# A nanobody against a bacterial methyltransferase-like protein

The surface this nanobody covers on its target, a bacterial methylated-DNA-protein-cysteine methyltransferase-like protein, combines helices, an adjoining loop and a proline-rich stretch near the C-terminus.

Target sequence: MTNDTSFYENVYKIVRQIPKGSVATYGLIAHWLGSQRASRAVGWALRAAPSGIPAHRVVKKDGTLAHAGVFGGEDFQRGWLEKEGVTFDQEGKVNMEHHVWPGPDDG

Starting binder: QVQLVESGGGLVQVGGSLRLSCVVSGSDVIILSLGWYRQAPGKRREMVADINSGGDTIYAGSVKGRFTISRDNAKKTSYLQMNNVKPEDTGVYYCRLISFTSYWGQGTQVTVSS

A model of the two together, with the target as the first chain:
Amino acid sequence: MTNDTSFYENVYKIVRQIPKGSVATYGLIAHWLGSQRASRAVGWALRAAPSGIPAHRVVKKDGTLAHAGVFGGEDFQRGWLEKEGVTFDQEGKVNMEHHVWPGPDDG
Amino acid sequence: QVQLVESGGGLVQVGGSLRLSCVVSGSDVIILSLGWYRQAPGKRREMVADINSGGDTIYAGSVKGRFTISRDNAKKTSYLQMNNVKPEDTGVYYCRLISFTSYWGQGTQVTVSS
């Protein structure tokens, strides 16, 4: 019953691998970490993320950005993503078909 | 070292069924999820299904309701049950293991004939 890594640290291990121009979803990260129902916990881990973790590259399943209380608001997250080449549809959602990250690279 | 070996591919008639297996060999790998991907000629490799350590599943829309992914932790094996197959299901099917990095099998050919 020894835990080598906390849930938050496992979130950061995955999120730091998301390259510029790509995004992942809270639900997919939660799924990989053992429970699709843990999406809120992923969100809380990302709010607590240390400097250097690209938390802004995590969006909702439909491409909707985080609530205004995260990252200084939706406009800041969008600005960071656009600087990295991420495009948005007319509803302000990420074009997920073009930017979704398929997961960690080969080892 | 980790190896993934797929089996169960082959010819199947339209509307038929086929069961793919992926055996994970190697000790002490942490398995976050096991997935199946496919690649048709001239197309990109696409996710078909994924199952995590808690048994939650994800399916591509094109296979939802027809394919079922499962796992047997004791045998370190993932299964893809393919029912009511269609010609567009033809391709090479790859097993993928996610363990904070990815491992891939060599693939098994599935050909759907009419």

Residues are numbered sequentially along each chain, without an antibody numbering scheme. All structures and binding outcomes here are computed, and none has been measured. Mutations are always in the binder, and each design is compared with the parent sequence, meaning the best one so far.

## The three CDR loops

Binder I98, in CDR3, rests against target W32 and P104. Is the I98R variant predicted to bind the target worse?

Result: Yes, worse. The model cannot place the binder reliably, so the arginine's contacts are unknown. A long, charged side chain may be hard to accommodate in this setting. I98 stays.

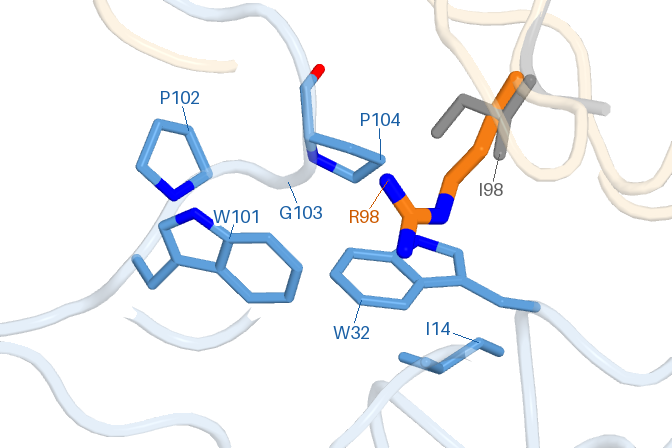
I98R near target W32, W101 and P104, with the old side chain gray, the new one orange and target residues blue. Throughout, dashed lines are the polar contacts of just the one model drawn; a bond that most other predictions lack is treated as absent in the text.

Binder I30, in CDR1, has no consistent contact with the target. Does I30P improve predicted binding?

Result: Yes, it goes up, and I30P is carried forward. The proline makes no consistent contact either, so the interface offers no direct explanation. Proline restricts the backbone and might steady the loop.

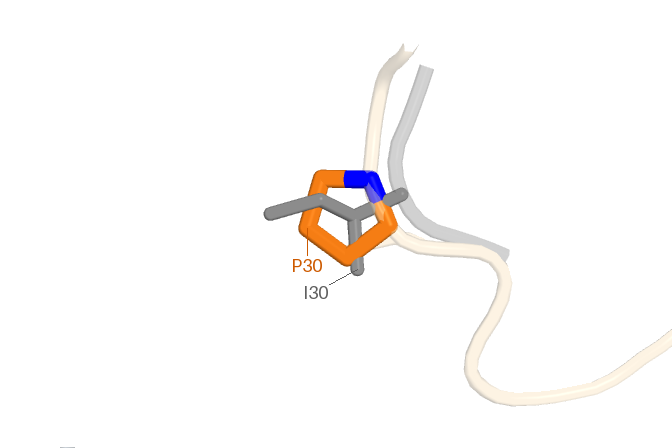
I30P, with no target residue close enough to be drawn.

Binder I51, in CDR2, only grazes target H31. Good or bad for predicted binding: I51M?

Result: Neither. Methionine grazes the same histidine, suggesting that either hydrophobic side chain serves at this marginal contact. The parent sequence keeps I51.

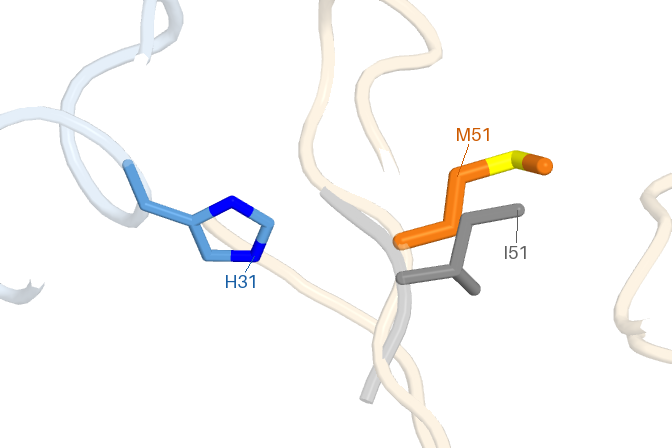
I51M beside target H31.

## Around target H31, W32 and Q36

Binder L32, in CDR1, lightly touches target I14, W32 and L33. In CDR2, D56 lies against target Q36 and hydrogen-bonds to its backbone, while I58 rests on target H31. Is L32I/D56F/I58M expected to bind less well than the parent sequence?

Result: Yes, far less well, with no dependable pose, and all three mutations are dropped. Phenylalanine cannot supply the aspartate's side-chain hydrogen bond, but the blame cannot be assigned to any one change.

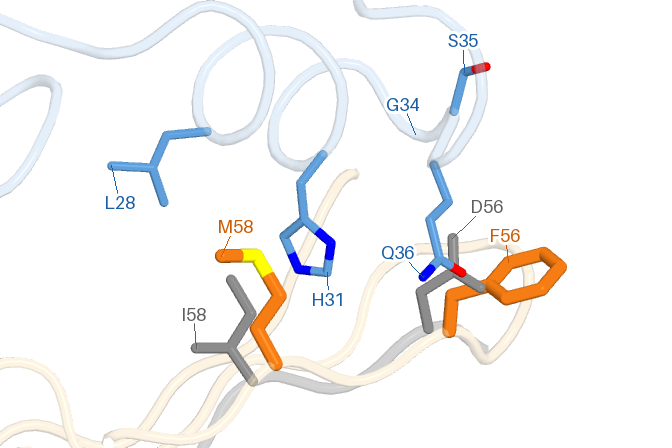
D56F and I58M near target L28, H31, S35 and Q36.

Binder D56 still has its packing and hydrogen bond at target Q36. Where does the D56E variant land in predicted binding, relative to the parent sequence?

Result: Above it, so D56E is kept. Glutamate preserves the Q36 contacts and also packs against target S35. Its extra methylene probably lets the same acidic group fit this loop more comfortably.

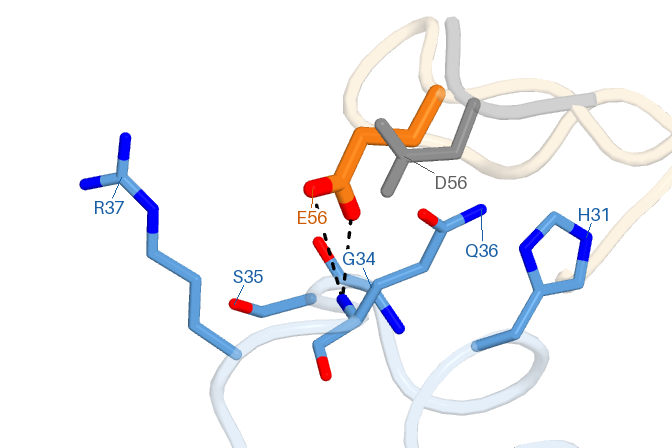
D56E beside target G34, S35 and Q36.

## CDR3 and the target's C-terminal stretch

Binder G54, in CDR2, skims target G34. In CDR3, I98 rests on target W32 and P104, and S102 hydrogen-bonds to the backbone of target P104 and D105. Is G54S/I98R/S102N going to bind worse in the model?

Result: No, better, and all three mutations join the parent sequence. S54 hydrogen-bonds to the backbone of target G34, R98 packs against target W32 and W101, and N102 only brushes target W101 and P102.

The framework also engages: binder Y37 meets target P102, and binder R44 packs on target P104 and hydrogen-bonds to the backbone of target E97. Binder R96 and F100 lose their hydrogen bonds to the target. No single mutation can take the credit, but since I98R alone was unfavorable earlier, its effect seems to depend on the surrounding sequence.

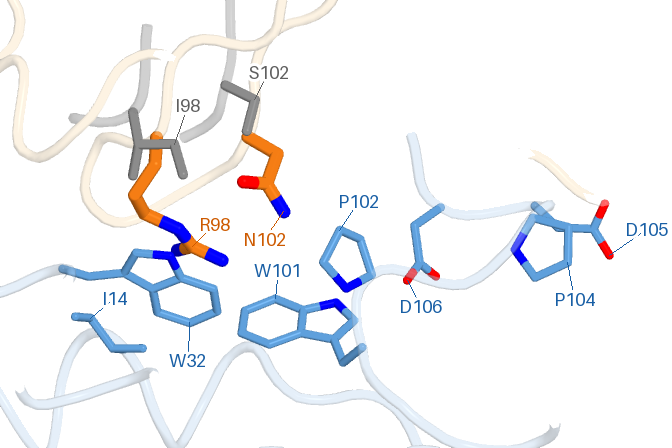
I98R and S102N near target W32, W101, P102 and P104.

Binder R98 now lies against target W32 and W101. Does R98L raise predicted binding?

Result: No, it falls sharply, and R98 stays. Leucine keeps the W32 contact but misses W101. Nearby contacts rearrange, with binder R44 leaving target P104 and binder N102 settling against it. In this background, arginine's reach and its ability to lay a positive charge against aromatic rings probably suit the tryptophan pair.

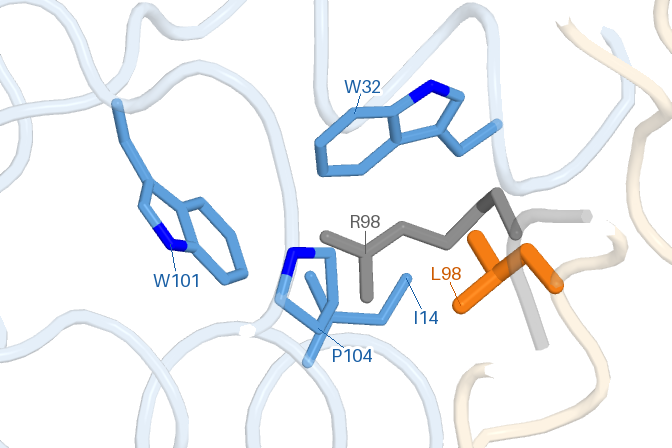
R98L near target W32 and W101.

## CDR1 and CDR2 along the target's helices

Binder L32 sits at the edge of contact with target I14, W32 and L33. Is L32Q good or bad for predicted binding?

Result: Bad, by a wide margin, so it is discarded. Glutamine brushes the same residues, but binder F100 loses its packing on target I14, and binder W104 leaves target P102 and G107. F100 regains a backbone hydrogen bond to target Q17, to no net benefit. A polar amide may be a poor match for this hydrophobic patch.

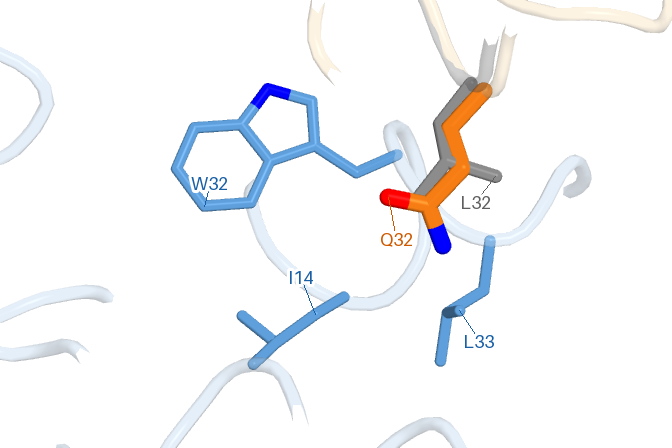
L32Q beside target I14, W32 and L33.

Binder L32 remains in light contact with that patch. Does the L32F variant bind less well than the parent sequence in the model?

Result: Yes, much less well, and no reliable pose emerges. Hydrophobic character alone is apparently not enough, perhaps because the ring is too bulky for the space leucine fills. L32 stays.

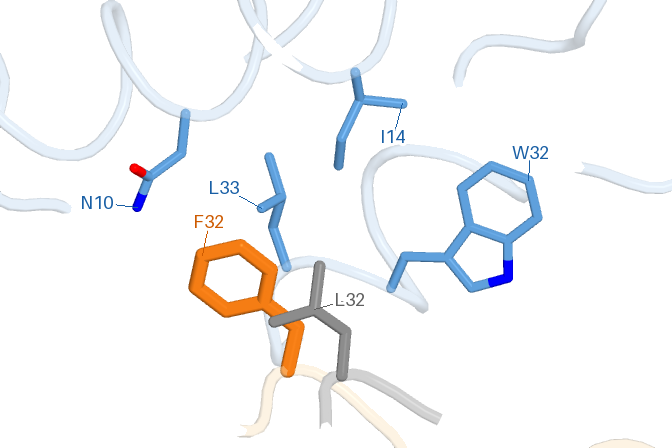
L32F near target N10, I14, W32 and L33.

Binder I58, in CDR2, packs against target H31. Where does I58A fall relative to the parent sequence in predicted binding?

Result: Below it, and I58 is retained. Alanine only skims target H31 and Q36. A methyl group probably covers too little of the histidine ring to replace isoleucine.

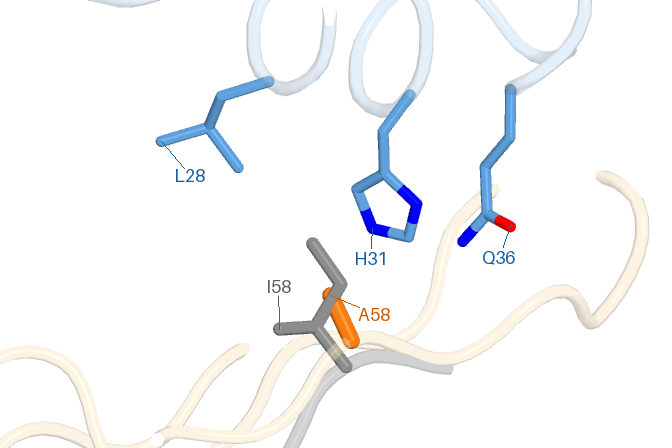
I58A near target L28, H31 and Q36.

Binder D50, also in CDR2, hydrogen-bonds to target H31. Is the D50K variant expected to bind worse?

Result: Yes, far worse, and it is dropped. The model finds no convincing placement. Lysine is longer, reverses the charge and cannot accept a hydrogen bond from histidine, any of which could disrupt this pairing.

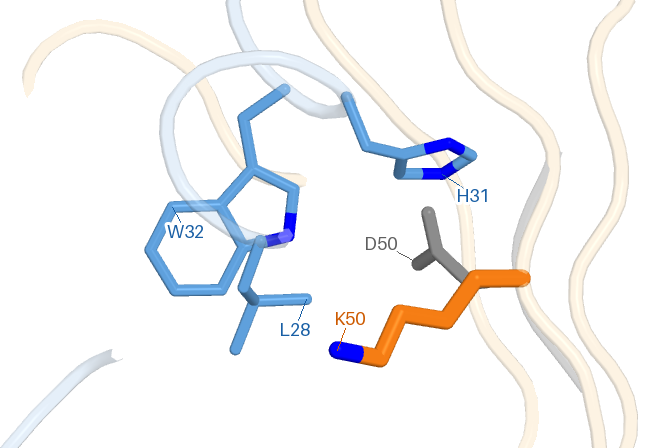
D50K laid onto the parent sequence's pose, near target L28, H31 and W32.

Binder L32, in CDR1, makes its glancing contacts with target I14, W32 and L33. Does L32R make the modelled binding better?

Result: No, it becomes much worse, and L32 stays. Arginine holds no consistent target contact, and the binder shifts. Binder D50 gains packing on target W32, but binder R98 loses target W101, and binder R44 loses target E97 and P104. Together, the variants here suggest that leucine's size and nonpolar character help seat the binder, however light its direct contacts.

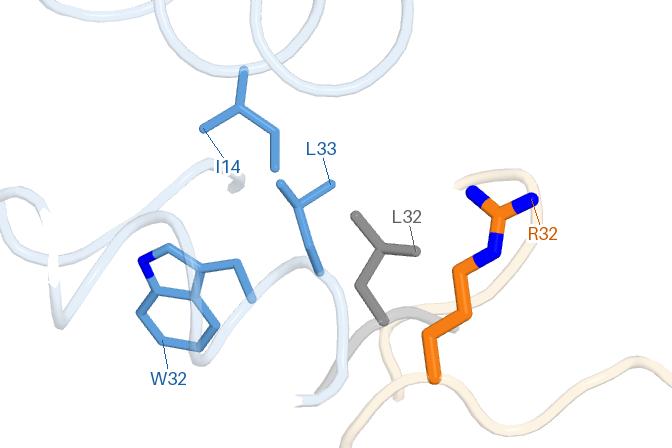
L32R near target I14, W32 and L33.

Binder E56, in CDR2, lies along target S35 and Q36 and hydrogen-bonds to the Q36 backbone. Good or bad for expected binding: E56D?

Result: Very bad, with no trustworthy pose, so E56 stays. The charge is unchanged, which points to reach as the likely issue. Aspartate did make the hydrogen bond in the starting design, so the mutations adopted along the way may have increased reliance on the longer side chain.

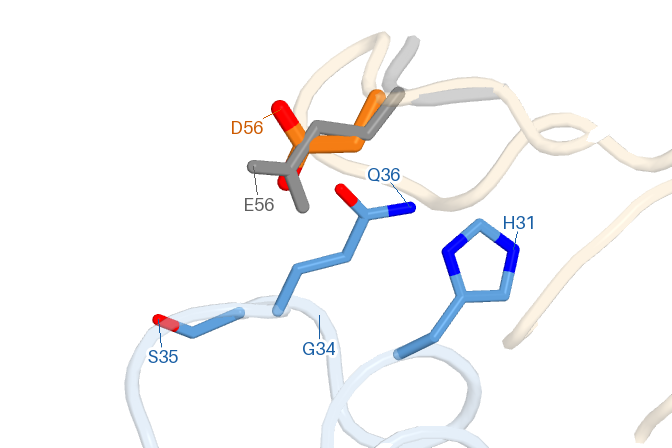
E56D beside target G34, S35 and Q36.

## Across the binding face

Binder R96, in CDR3, now only grazes target W32 and P102. Is the R96H variant predicted to bind less well than the parent sequence?

Result: No, it is predicted to bind better, and R96H is carried forward. Histidine merely brushes target P102, so no new contact explains the gain. With the arginine's original hydrogen bonds already gone, a smaller, mostly neutral residue may simply be easier to accommodate.

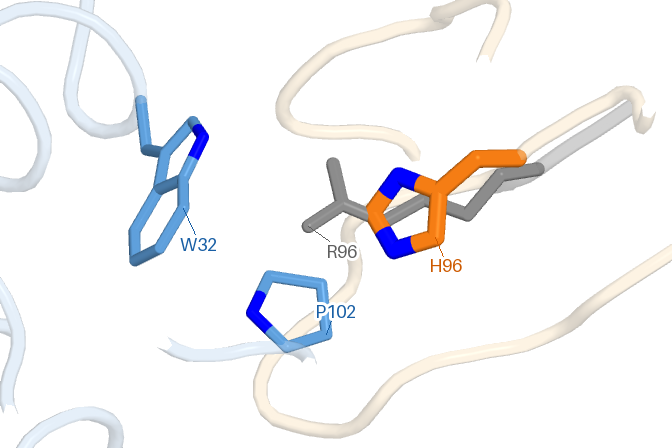
R96H near target W32 and P102.

Binder E56 packs on target S35 and Q36, with its hydrogen bond to the Q36 backbone. Where does E56L land against the parent sequence in modelled binding?

Result: Far below it, without a reliable pose, and E56 is retained. Leucine offers a nonpolar surface but no side-chain hydrogen bond. Taken with the aspartate results, this suggests that both length and a polar tip matter.

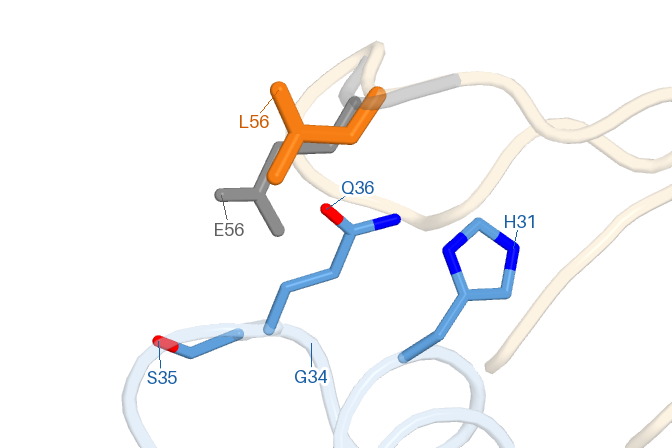
E56L near target G34, S35 and Q36.

Binder S33, in CDR1, makes slight contact with target W32. Is S33N going to weaken predicted binding?

Result: Yes, greatly, and S33 stays. The model cannot settle on a pose, leaving the cause uncertain. There may be too little room beside the tryptophan for a larger polar group.

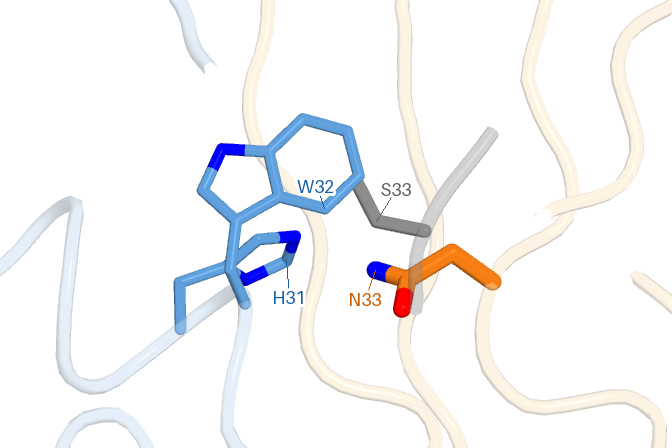
S33N beside target H31 and W32.

In CDR2, binder D50 hydrogen-bonds to target H31, and S53 skims target G34. In CDR3, F100 packs against target N10, K13 and I14. Does D50E/S53I/F100N improve predicted binding?

Result: No, it drops steeply, and none of the mutations is kept. No dependable pose is found. Lengthening the acid, adding bulk at 53 and removing the aromatic ring could each contribute, and this design cannot separate them.

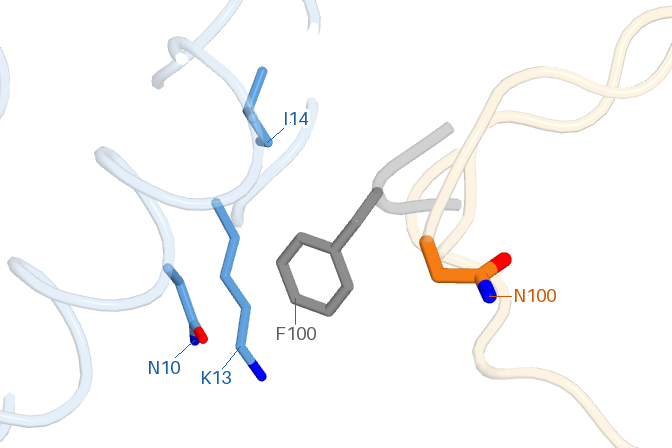
F100N laid onto the parent sequence's pose, near target N10, K13 and I14.

Binder F100 rests on the helix carrying target N10, K13 and I14. Good or bad for computed binding: F100A?

Result: Bad, by a large margin, so F100 stays. Alanine makes no lasting contact, and the binder moves. Binder R98 loses target W101, and binder T101 leaves target Q17. New contacts, including a hydrogen bond from binder N102 to target Q17, do not compensate. The ring probably anchors CDR3 against this helix.

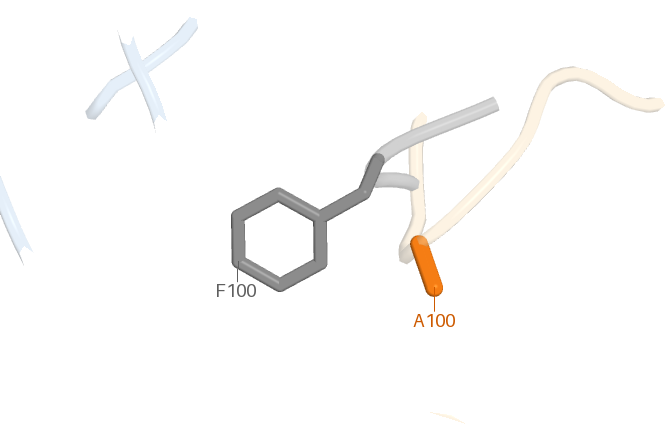
F100A, shown with the earlier binder laid onto the new pose and no target residue close enough to be drawn.

## The whole interface

The best design overall is I30P/G54S/D56E/R96H/I98R/S102N. It is predicted to bind far better than the starting binder, and its interface is modelled with confidence.

Final binder: QVQLVESGGGLVQVGGSLRLSCVVSGSDVPILSLGWYRQAPGKRREMVADINSSGETIYAGSVKGRFTISRDNAKKTSYLQMNNVKPEDTGVYYCHLRSFTNYWGQGTQVTVSS

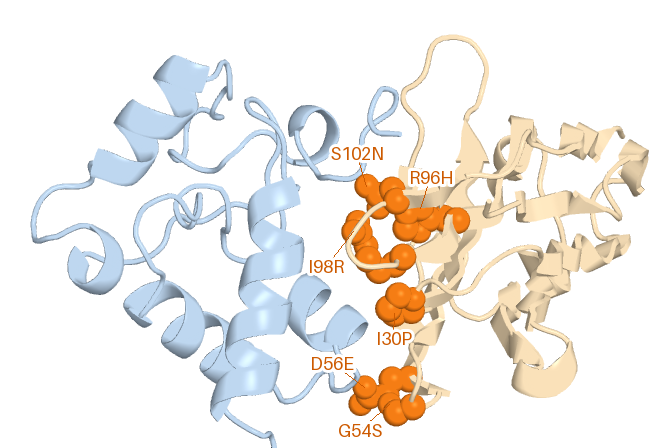
The final complex, with the target pale blue, the binder pale orange and side chains that differ from the start shown as orange spheres.

Around target H31, the predictions favor a short acid at binder position 50 and a substantial hydrophobic side chain at 58, alongside hydrogen bonds from binder N52. The neighboring target loop, G34 to Q36, suits polar partners: glutamate at binder position 56, with further hydrogen bonds from S54 and the backbone of T57.

In CDR3, the predictions favor an aromatic ring at 100 against target N10, K13 and I14. They also favor arginine at 98 against target W32 and W101, though only with the accompanying mutations in place. Binder Y37, R44, N102 and W104 cover the target's C-terminal stretch, but their individual contributions are untested.

Positions with little or no direct contact matter too: the modelled preferences are proline at binder position 30, leucine at 32, serine at 33 and histidine at 96. In the final setting, the predictions argue against polar, charged or aromatic replacements at 32, asparagine at 33, lysine at 50, a shorter or nonpolar side chain at 56, leucine at 98, and trimming 58 or 100 to alanine.